Researcher: The target is a DUF982 domain-containing protein from the Sinorhizobium/Ensifer group.

Target sequence: MHCFWWEKSVELELGETGGYRAVKSTREAVECLLLRWPQRDGHALAAAKRTCLQALDGKIKTEKARRAFIKAAEEAHISIRSQ

Starting antibody Fv: VH: QVQLVQSGAEVKKPGSSVKVSCKASGGSFRLSIIHWVRQAPGQGLEWMGIIILVIDTIYYNQRFKGRVTITADESTSTAYMELSSLRSEDTAVYYCARTLIELDDPRLKEVWGQGTLVTVSS VL: DIVMTQTPLSLSVTPGQPASISCRSSQSVLLLNGIVPLHWYLQKPGQSPQLLIYEGKTRASGVPDRFSGSGSGTDFTLKISRVEAEDVGVYYCMQTYEIPYTFGQGTKLEIK

Predicted structure:
Amino acid sequence: MHCFWWEKSVELELGETGGYRAVKSTREAVECLLLRWPQRDGHALAAAKRTCLQALDGKIKTEKARRAFIKAAEEAHISIRSQ
Amino acid sequence: QVQLVQSGAEVKKPGSSVKVSCKASGGSFRLSIIHWVRQAPGQGLEWMGIIILVIDTIYYNQRFKGRVTITADESTSTAYMELSSLRSEDTAVYYCARTLIELDDPRLKEVWGQGTLVTVSS
Amino acid sequence: DIVMTQTPLSLSVTPGQPASISCRSSQSVLLLNGIVPLHWYLQKPGQSPQLLIYEGKTRASGVPDRFSGSGSGTDFTLKISRVEAEDVGVYYCMQTYEIPYTFGQGTKLEIK
């Protein structure tokens, strides 16, 4: 199965305990946005979902999905340790 | 218009397998998150697993120790749950539940199938 | 696994009176920014479960405003401000913080 690996991972703080999670692909990003995201509303969140789905369909480059994911994390005030 | 229709009731012998189907209508099937939940007679709800169709990702409740297999067929918009090595304590109503991925709508939309009674008896 | 404990397991309520159902998780289920992956379901007699409240406090479509959810961390409450005959059934809380997802044992609500 194609995972759409990113050249550079994004490490972000999710959940109450404050641990950092490495997101390394568009598939992992979609899982975070759908199942583990701290908010359901937001312009950047909506854009990240759309952009990631387009990347999974091969319509845009995975780097665009990675950048949209970072913007969604910034909108949600999620701490990013590495990008 | 969003509906889930499950296959009919089944009677099975211990040691056999059952495969319950869950046909979805309305909305894009690919943008579905589908859970499987069971309910033994007179008991509460037990989560069995989840499939996230757009990323082809499946998680199982490890309590079932590999006896559960969840699959989907996009061409028929149908999800399946197969439970193997059946025991009498697997007698339950099996439900599928569908959450649609919405890109621009923050509201959660969830529908449940009607349930499938599986009876395991010798 | 996160254990979800409901109290009471059964309650009998005169129509028009309030009802309150408690759900306690064995560990915190709070996400950042206040979203709580804690949901409430109603299973009416002979029916499939139906989503009632999701993410702690948000009512599902079509759910009357006499239903409300509250709580955070490990302690959650479903309240019905005025119980009606159609509210009869079994109420379940469910966490979706981590896999495996888990339900409470259920609370049976009856009209006396």
């Amino acid at each position: 199965m194609h995972c759409f690996w990113w050249e550079k991972s994004v490490e972000l703080e999710l959940g109450e305990t404050g641990g950092y999670r490495a997101v390394k692909s568009t598939r992992e990003a979609v899982e975070c946005l759908l199942l583990r995201w701290p908010q359901r509303d937001g312009h950047a969140l909506a854009a990240a979902k759309r952009t990631c789905l387009q990347a999974l369909d091969g319509k845009i480059k995975t780097e665009k999905a990675r950048r949209a994911f970072i913007k969604a994390a910034e909108e949600a005030h999620i701490s990013i340790r590495s990008q | 218009q969003v509906q889930l229709v499950q296959s009919g009731a089944e009677v099975k012998k211990p040691g056999s397998s059952v495969k319950v189907s869950c046909k979805a209508s309305g909305g894009s099937f690919r943008l579905s998150i589908i859970h499987w939940v069971r309910q033994a007679p007179g008991q509460g709800l037990e989560w069995m697993g989840i499939i996230i169709l757009v990323i082809d990702t499946i998680y199982y409740n490890q309590r079932f120790k590999g006896r559960v297999t969840i699959t989907a067929d996009e061409s028929t918009s149908t999800a399946y749950m197969e439970l193997s090595s059946l025991r009498s304590e697997d007698t339950a109503v099996y439900y599928c539940a569908r959450t649609l991925i919405e890109l621009d709508d923050p509201r959660l939309k969830e529908v449940w199938g009607q349930g499938t009674l599986v009876t395991v008896s010798s | 696994d996160i254990v979800m404990t409901q109290t009471p397991l059964s309650l009998s309520v005169t129509p028009g009176q309030p009802a309150s159902i408690s759900c306690r998780s064995s560990q915190s289920v709070l996400l950042l920014n206040g979203i709580v992956p804690l949901h409430w379901y109603l299973q009416k007699p002979g029916q499939s479960p139906q989503l009632l409240i999701y993410e702690g406090k948000t009512r599902a479509s079509g759910v009357p405003d006499r239903f409300s959810g509250s709580g955070s961390g490990t302690d959650f409450t479903l309240k019905i401000s005025r119980v009606e005959a159609e509210d009869v059934g079994v109420y379940y809380c469910m966490q979706t913080y981590e896999i495996p997802y888990t339900f409470g044992q259920g609370t049976k609500l009856e009209i006396k």

Modeller: Every structure and binding effect discussed here is predicted rather than measured.

Researcher: Numbering sequentially along each chain, what does VH Pro106→Lys do?

Modeller: Its predicted effect is neutral. This CDR-H3 proline rests against target Arg40 and Asp41, whereas lysine finds no lasting partner. A backbone hydrogen bond appears between VH Glu102 and target Lys49, perhaps offsetting the loss. The starting sequence remains the working design.

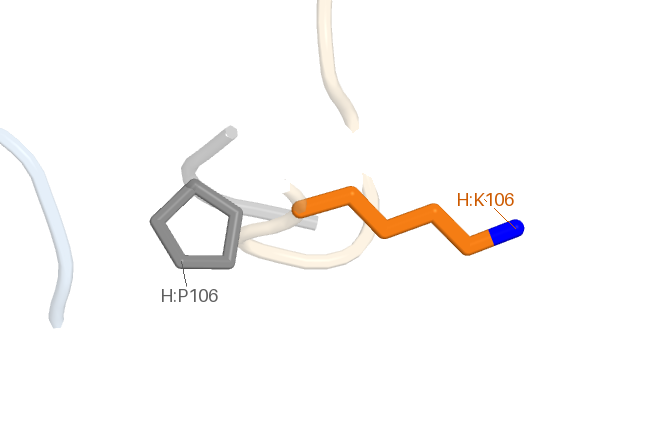
VH Pro106→Lys is shown with the old side chain gray and the new one orange; target residues, blue in close-ups, are too distant to appear here. The close-ups each come from a single predicted structure, whose polar contacts are dashed; the discussion ignores those that don't recur across predictions.

Researcher: What about VH Tyr59→Phe in CDR-H2?

Modeller: The predicted effect is negative. Both rings lie against target Glu31, but only tyrosine has a hydroxyl to hydrogen-bond with it. Losing that partner for the carboxylate probably explains the cost, and tyrosine stays.

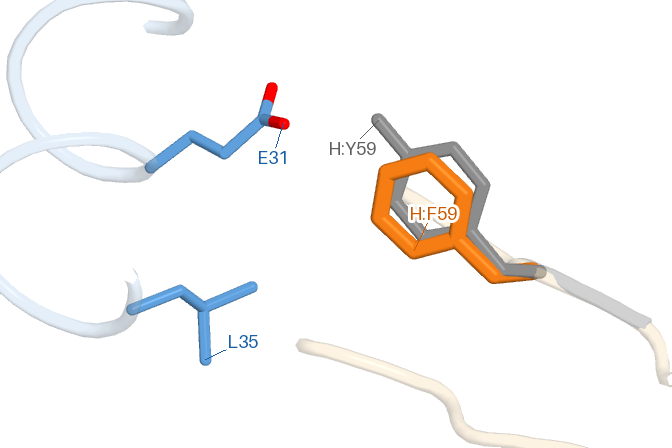
VH Tyr59→Phe appears with target Glu31 and Leu35.

Researcher: And nearby, VH Thr57→Leu?

Modeller: That is neutral in the prediction. Threonine only grazes target Arg27 and Glu31, while leucine settles against Glu31. Extra hydrocarbon beside a charged residue seems to offer little, so threonine is retained.

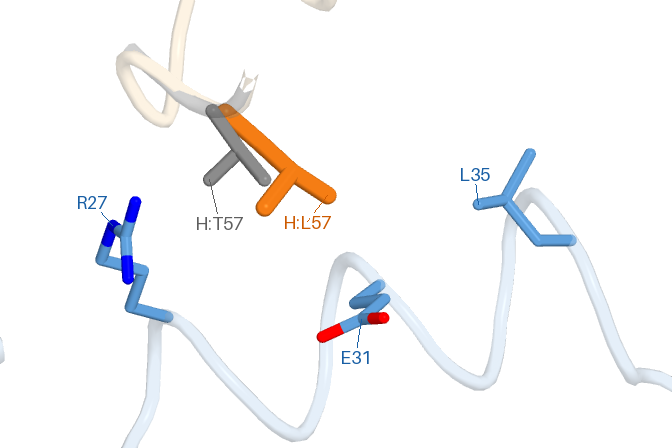
Target Arg27, Glu31 and Leu35 accompany VH Thr57→Leu.

Researcher: How does VH Leu103→Phe fare in CDR-H3?

Modeller: It has a positive predicted effect and enters the working design. Leucine contacts Lys49 and Leu53 on a target helix; phenylalanine keeps these and adds Arg50. Lysine and arginine have hydrocarbon stems that can support a nonpolar side chain, so the wider coverage may help. The backbone hydrogen bond between VH Glu102 and target Lys49 also forms.

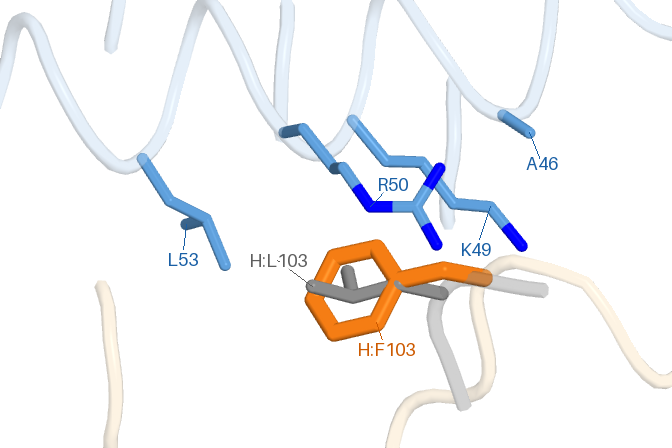
VH Leu103→Phe is drawn beside target Ala46, Lys49, Arg50 and Leu53.

Researcher: What comes of VH Leu108→Phe in that loop?

Modeller: A neutral predicted effect, so leucine stays. Either side chain leans on target Arg40, and the ring reaches no additional partner.

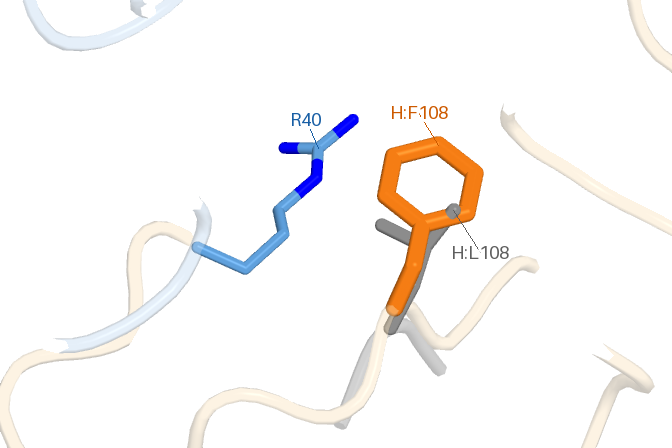
VH Leu108→Phe is shown with target Arg40.

Researcher: What happens with VH Ile55→Tyr in CDR-H2?

Modeller: The predicted effect is strongly negative. Isoleucine fits against the target's helical Arg27, Val30 and Glu31, and makes a backbone hydrogen bond to Arg27. Tyrosine may be too bulky there, but the mutant cannot be placed reliably on the target, so its contacts are unknown. The edit is dropped.

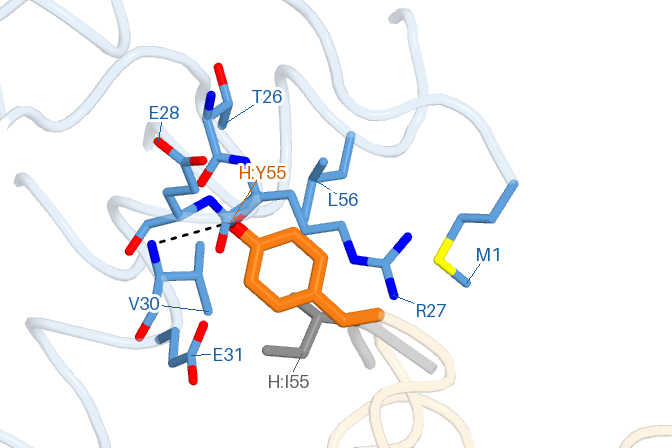
The view of VH Ile55→Tyr includes target Arg27, Val30, Glu31 and Leu56.

Researcher: And VH Ile55→Asn?

Modeller: This too is strongly negative in the prediction. Asparagine preserves the contacts with target Arg27 and adds a hydrogen bond to its backbone, while VL Tyr97 gains a backbone hydrogen bond to target Arg36. However, packing against target Val30 and Glu31 disappears. The added polar contacts apparently cannot replace a compact hydrophobic fit, and isoleucine stays.

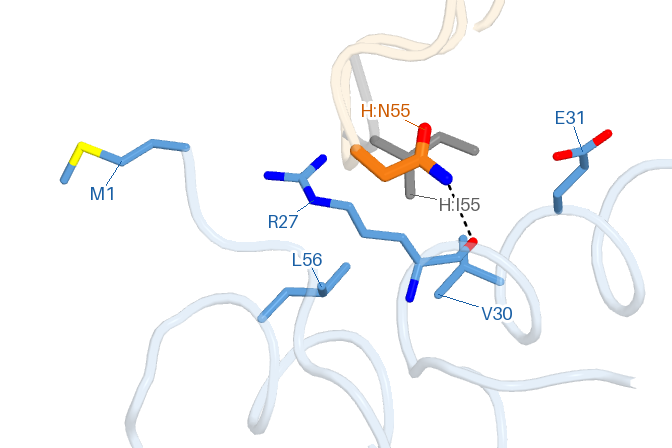
VH Ile55→Asn is pictured with target residues including Arg27, Val30 and Glu31.

Researcher: How about VH Ile55→Phe, VH Asp104→Glu and VL Leu31→Val together?

Modeller: Their combined predicted effect is strongly negative, and none is kept. In the working design, VH Ile55 sits against the target helix, VH Asp104 forms a salt bridge with target Arg50, and VL Leu31 brushes target Gly15 and Trp37. The mutant's binding arrangement is too uncertain for comparison. A ring at VH 55 is a plausible culprit given the tyrosine result, but the edits cannot be separated.

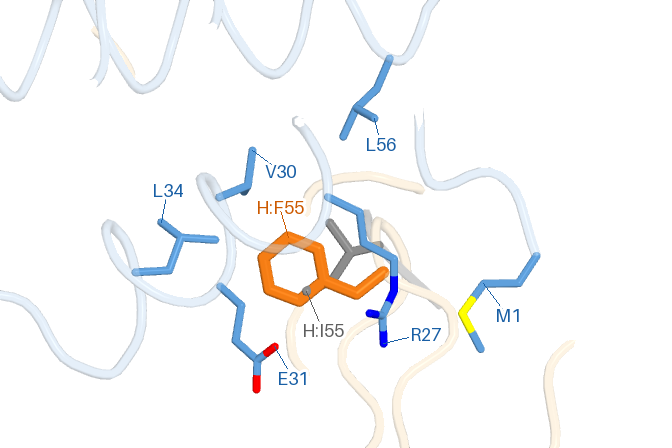
VH Ile55→Phe is shown near target Arg27, Val30, Glu31 and Leu34.

Researcher: What does VH Ile101→Leu do in CDR-H3?

Modeller: It has a large negative predicted effect, so isoleucine remains. Both isomers contact target Leu34, but neighbouring VH Glu102 loses its backbone hydrogen bond to target Lys49. Moving the side-chain branch may disturb the loop's shape, although the contacts alone do not explain so large a penalty.

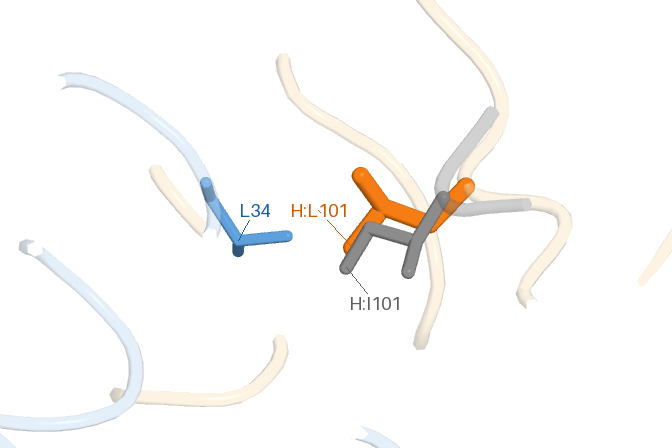
Target Leu34 is drawn beside VH Ile101→Leu.

Researcher: Turning to CDR-L1, what about VL Leu32→Tyr?

Modeller: The prediction is neutral. Leucine touches target Glu13 and Gly15, whereas tyrosine touches Leu14 and Gly15, and VL Tyr97 gains a backbone hydrogen bond to target Arg36. This looks like a rearrangement without net benefit, and leucine is retained.

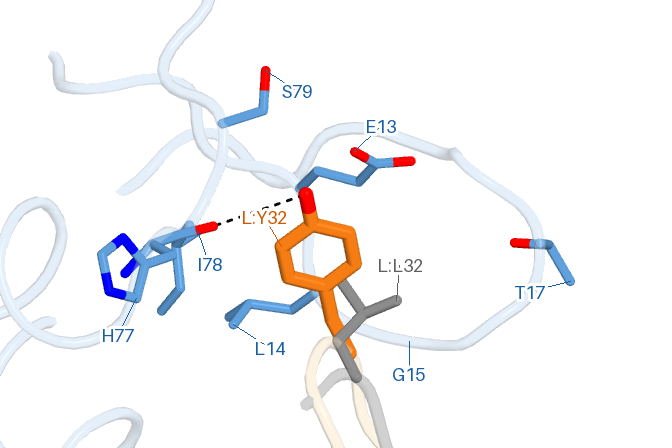
VL Leu32→Tyr appears with target residues including Glu13, Leu14, Gly15 and Ile78.

Researcher: And VL Pro37→Leu?

Modeller: Here the predicted effect is positive, and the edit joins the working design. Proline has no persistent target contact, and leucine only skims target Leu35. Elsewhere, VL Leu31 now packs against target Arg36 and VL Tyr97 makes a backbone hydrogen bond to it, while VL Ile35 loses target Gln39. Replacing the rigid proline may let CDR-L1 settle differently, which would make the benefit mostly indirect.

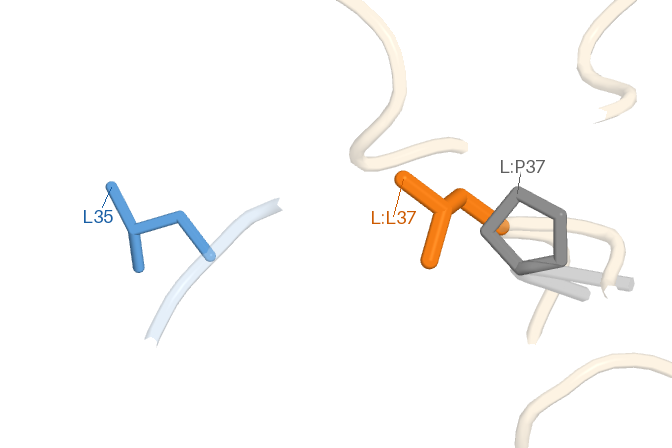
VL Pro37→Leu is pictured beside target Leu35.

Researcher: What follows from VL Ile35→Leu?

Modeller: Its predicted effect is neutral, and it is not adopted. Either isomer lies against Pro38 in a target loop, suggesting that branching matters little here. VH Ile33 loses contact with target Leu34 at no evident cost.

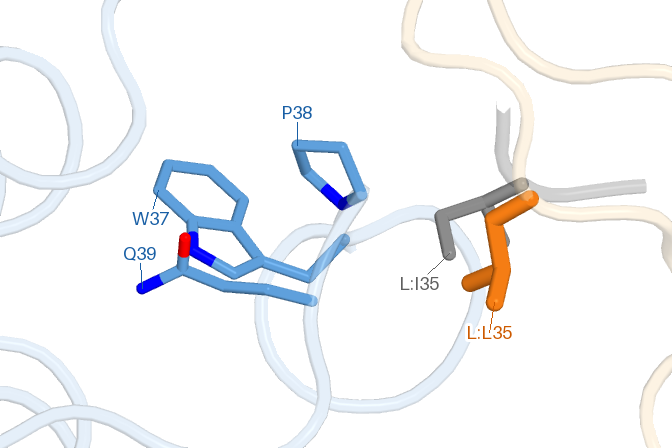
Target Trp37, Pro38 and Gln39 accompany VL Ile35→Leu.

Researcher: How does the mutant with VH Phe103→Val, VL Gly34→Asp and VL Ile35→Phe compare?

Modeller: The predicted effect is positive, and all three edits enter the working design. VH Val103 keeps target Lys49 and Arg50 but exchanges Leu53 for Ala46, while VH Leu31 picks up target Leu53. VL Phe35 extends the packing from target Pro38 to Gln39 and Arg40. VL Asp34, like the glycine before it, has no stable target partner.

VL Asn33 also trades packing against target Pro38 for a hydrogen bond to its backbone, and VH Ile33 loses target Leu34. A broad ring along the target loop and redistributed packing on the helix could both contribute, but no single edit can take the credit.

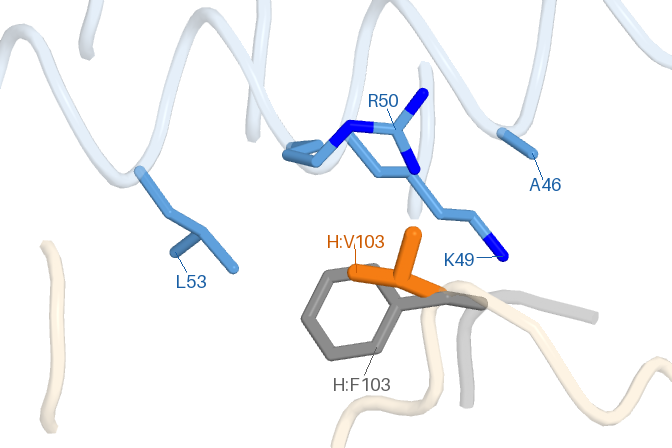
VH Phe103→Val is shown with target Ala46, Lys49, Arg50 and Leu53.

Researcher: What does VL Phe35→Leu do on its own?

Modeller: It comes out neutral in the prediction. Leucine holds target Pro38 and Gln39 but not Arg40, which also loses VH Leu108, while VH Ile33 regains target Leu34. The ring therefore seems dispensable, though phenylalanine stays in the working design.

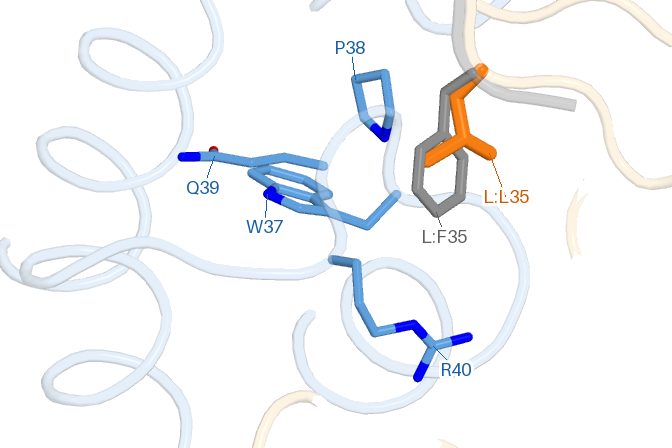
VL Phe35→Leu is drawn with target Trp37, Pro38, Gln39 and Arg40.

Researcher: And VL Leu32→Met?

Modeller: Again the predicted effect is neutral. Leucine now rests on target Pro38 and Ile78, and methionine adds His77. VH Ile33 gains target Leu34, and VL Leu31 gains target Trp37. Against that, VL Asn33 loses its hydrogen bonds to the target backbone at Pro38 and Ala76, and VL Phe35 loses target Arg40. Gains and losses may cancel, and leucine is kept.

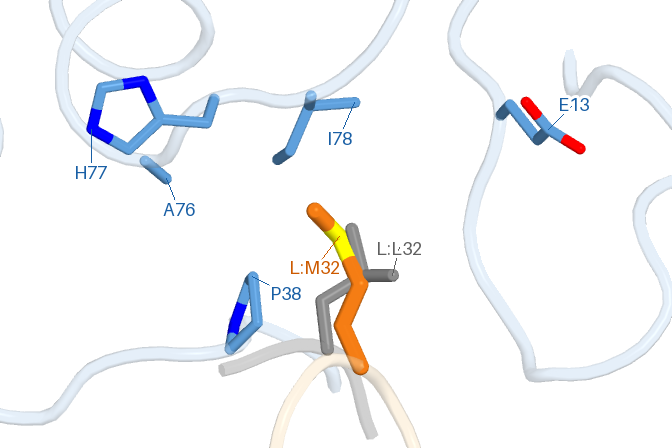
The view of VL Leu32→Met includes target Pro38, Ala76, His77 and Ile78.

Researcher: What about combining VH Val103→Leu, VL Phe35→Lys and VL Tyr97→Leu?

Modeller: Together they have a negative predicted effect and are set aside. VH Leu103 swaps target Ala46 for Leu53 while keeping Lys49 and Arg50. VL Lys35 retains target Pro38 and hydrogen-bonds to the backbone of Trp37, but gives up packing on Gln39 and Arg40 and brings its positive charge near that arginine. In CDR-L3, VL Leu97 keeps the backbone hydrogen bond to target Arg36 but lacks tyrosine's packing.

Elsewhere, VH Pro106 gains a backbone hydrogen bond to target Arg40, and VL Leu31 shifts from target Pro38 to Trp37. The bonds from VH Glu102 to target Lys49 and from VL Asn33 to target Pro38 vanish. Charge repulsion and lost packing are plausible causes, though neither is isolated.

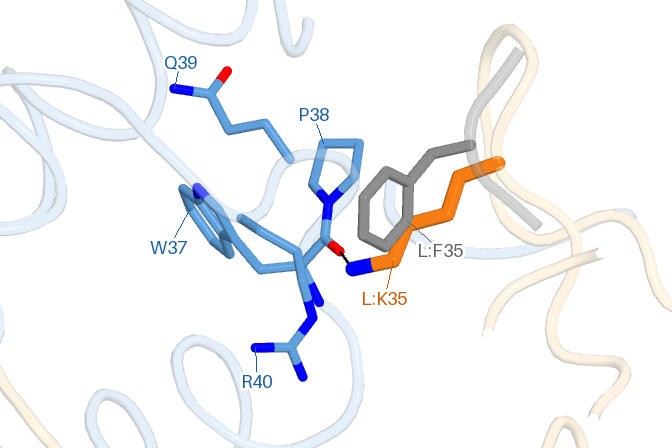
VL Phe35→Lys appears beside target Trp37, Pro38, Gln39 and Arg40.

Researcher: How does VL Leu37→Trp fare?

Modeller: The effect is predicted to be neutral, so leucine stays. Where leucine only brushes target Leu35, the larger tryptophan packs against both Leu35 and Arg36. However, VL Leu31 and VL Tyr97 lose their contacts with that arginine, so the ring seems merely to displace its neighbours.

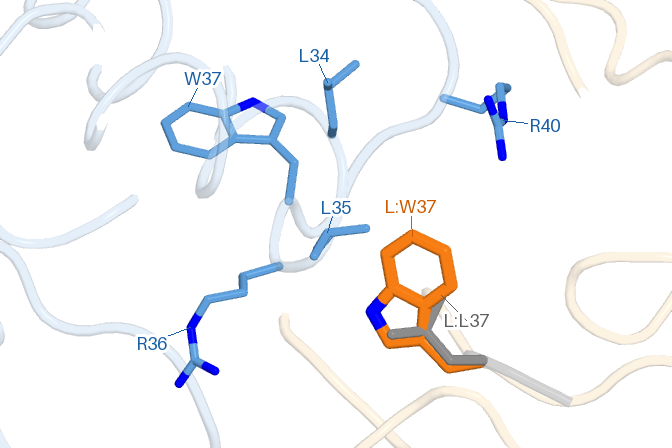
VL Leu37→Trp is shown with target Leu34, Leu35, Arg36, Trp37 and Arg40.

Researcher: Which design is best overall?

Modeller: It is the working design carrying VH Leu103→Val, VL Gly34→Asp, VL Ile35→Phe and VL Pro37→Leu relative to the start. Their joint predicted effect is strongly positive.

Its sequence is: VH: QVQLVQSGAEVKKPGSSVKVSCKASGGSFRLSIIHWVRQAPGQGLEWMGIIILVIDTIYYNQRFKGRVTITADESTSTAYMELSSLRSEDTAVYYCARTLIEVDDPRLKEVWGQGTLVTVSS VL: DIVMTQTPLSLSVTPGQPASISCRSSQSVLLLNDFVLLHWYLQKPGQSPQLLIYEGKTRASGVPDRFSGSGSGTDFTLKISRVEAEDVGVYYCMQTYEIPYTFGQGTKLEIK

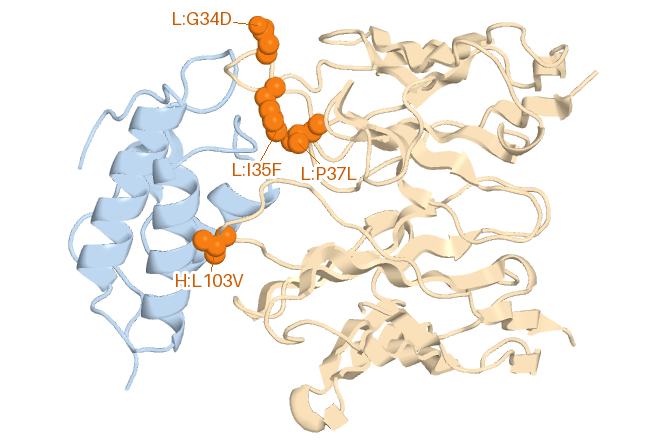
The whole final complex shows the target in pale blue, the binder in pale orange and side chains that differ from the start as orange spheres.

Researcher: What does this target want from a binder?

Modeller: On the target's helices, the predictions favor closely fitted nonpolar side chains, especially isoleucine at VH 55, against target Arg27, Val30 and Glu31, and at VH 101, against target Leu34. VH Leu31 and Val54 cover target Leu53, and VH Ile52 covers target Leu35. VH 103 accommodates phenylalanine or, alongside the accompanying VL edits, valine. Polar partners complete this surface: VH Tyr59 hydrogen-bonds to target Glu31, while VH Arg30 and Asp104 form salt bridges with target Asp57 and Arg50, respectively.

Along the target loop from Arg36 to Arg40, the favored design offers phenylalanine at VL 35, where leucine does about as well, hydrogen bonds from VL Asn33 and Tyr97, and VL Glu55 opposite target Arg40. Leucine is preferred to proline at VL 37.

The predictions argue against an aromatic or small polar residue at VH 55, leucine at VH 101, removing the hydroxyl at VH 59 and, less certainly, positive charge near target Arg40. Larger side chains offer little expected gain when their new contacts come at the expense of existing ones.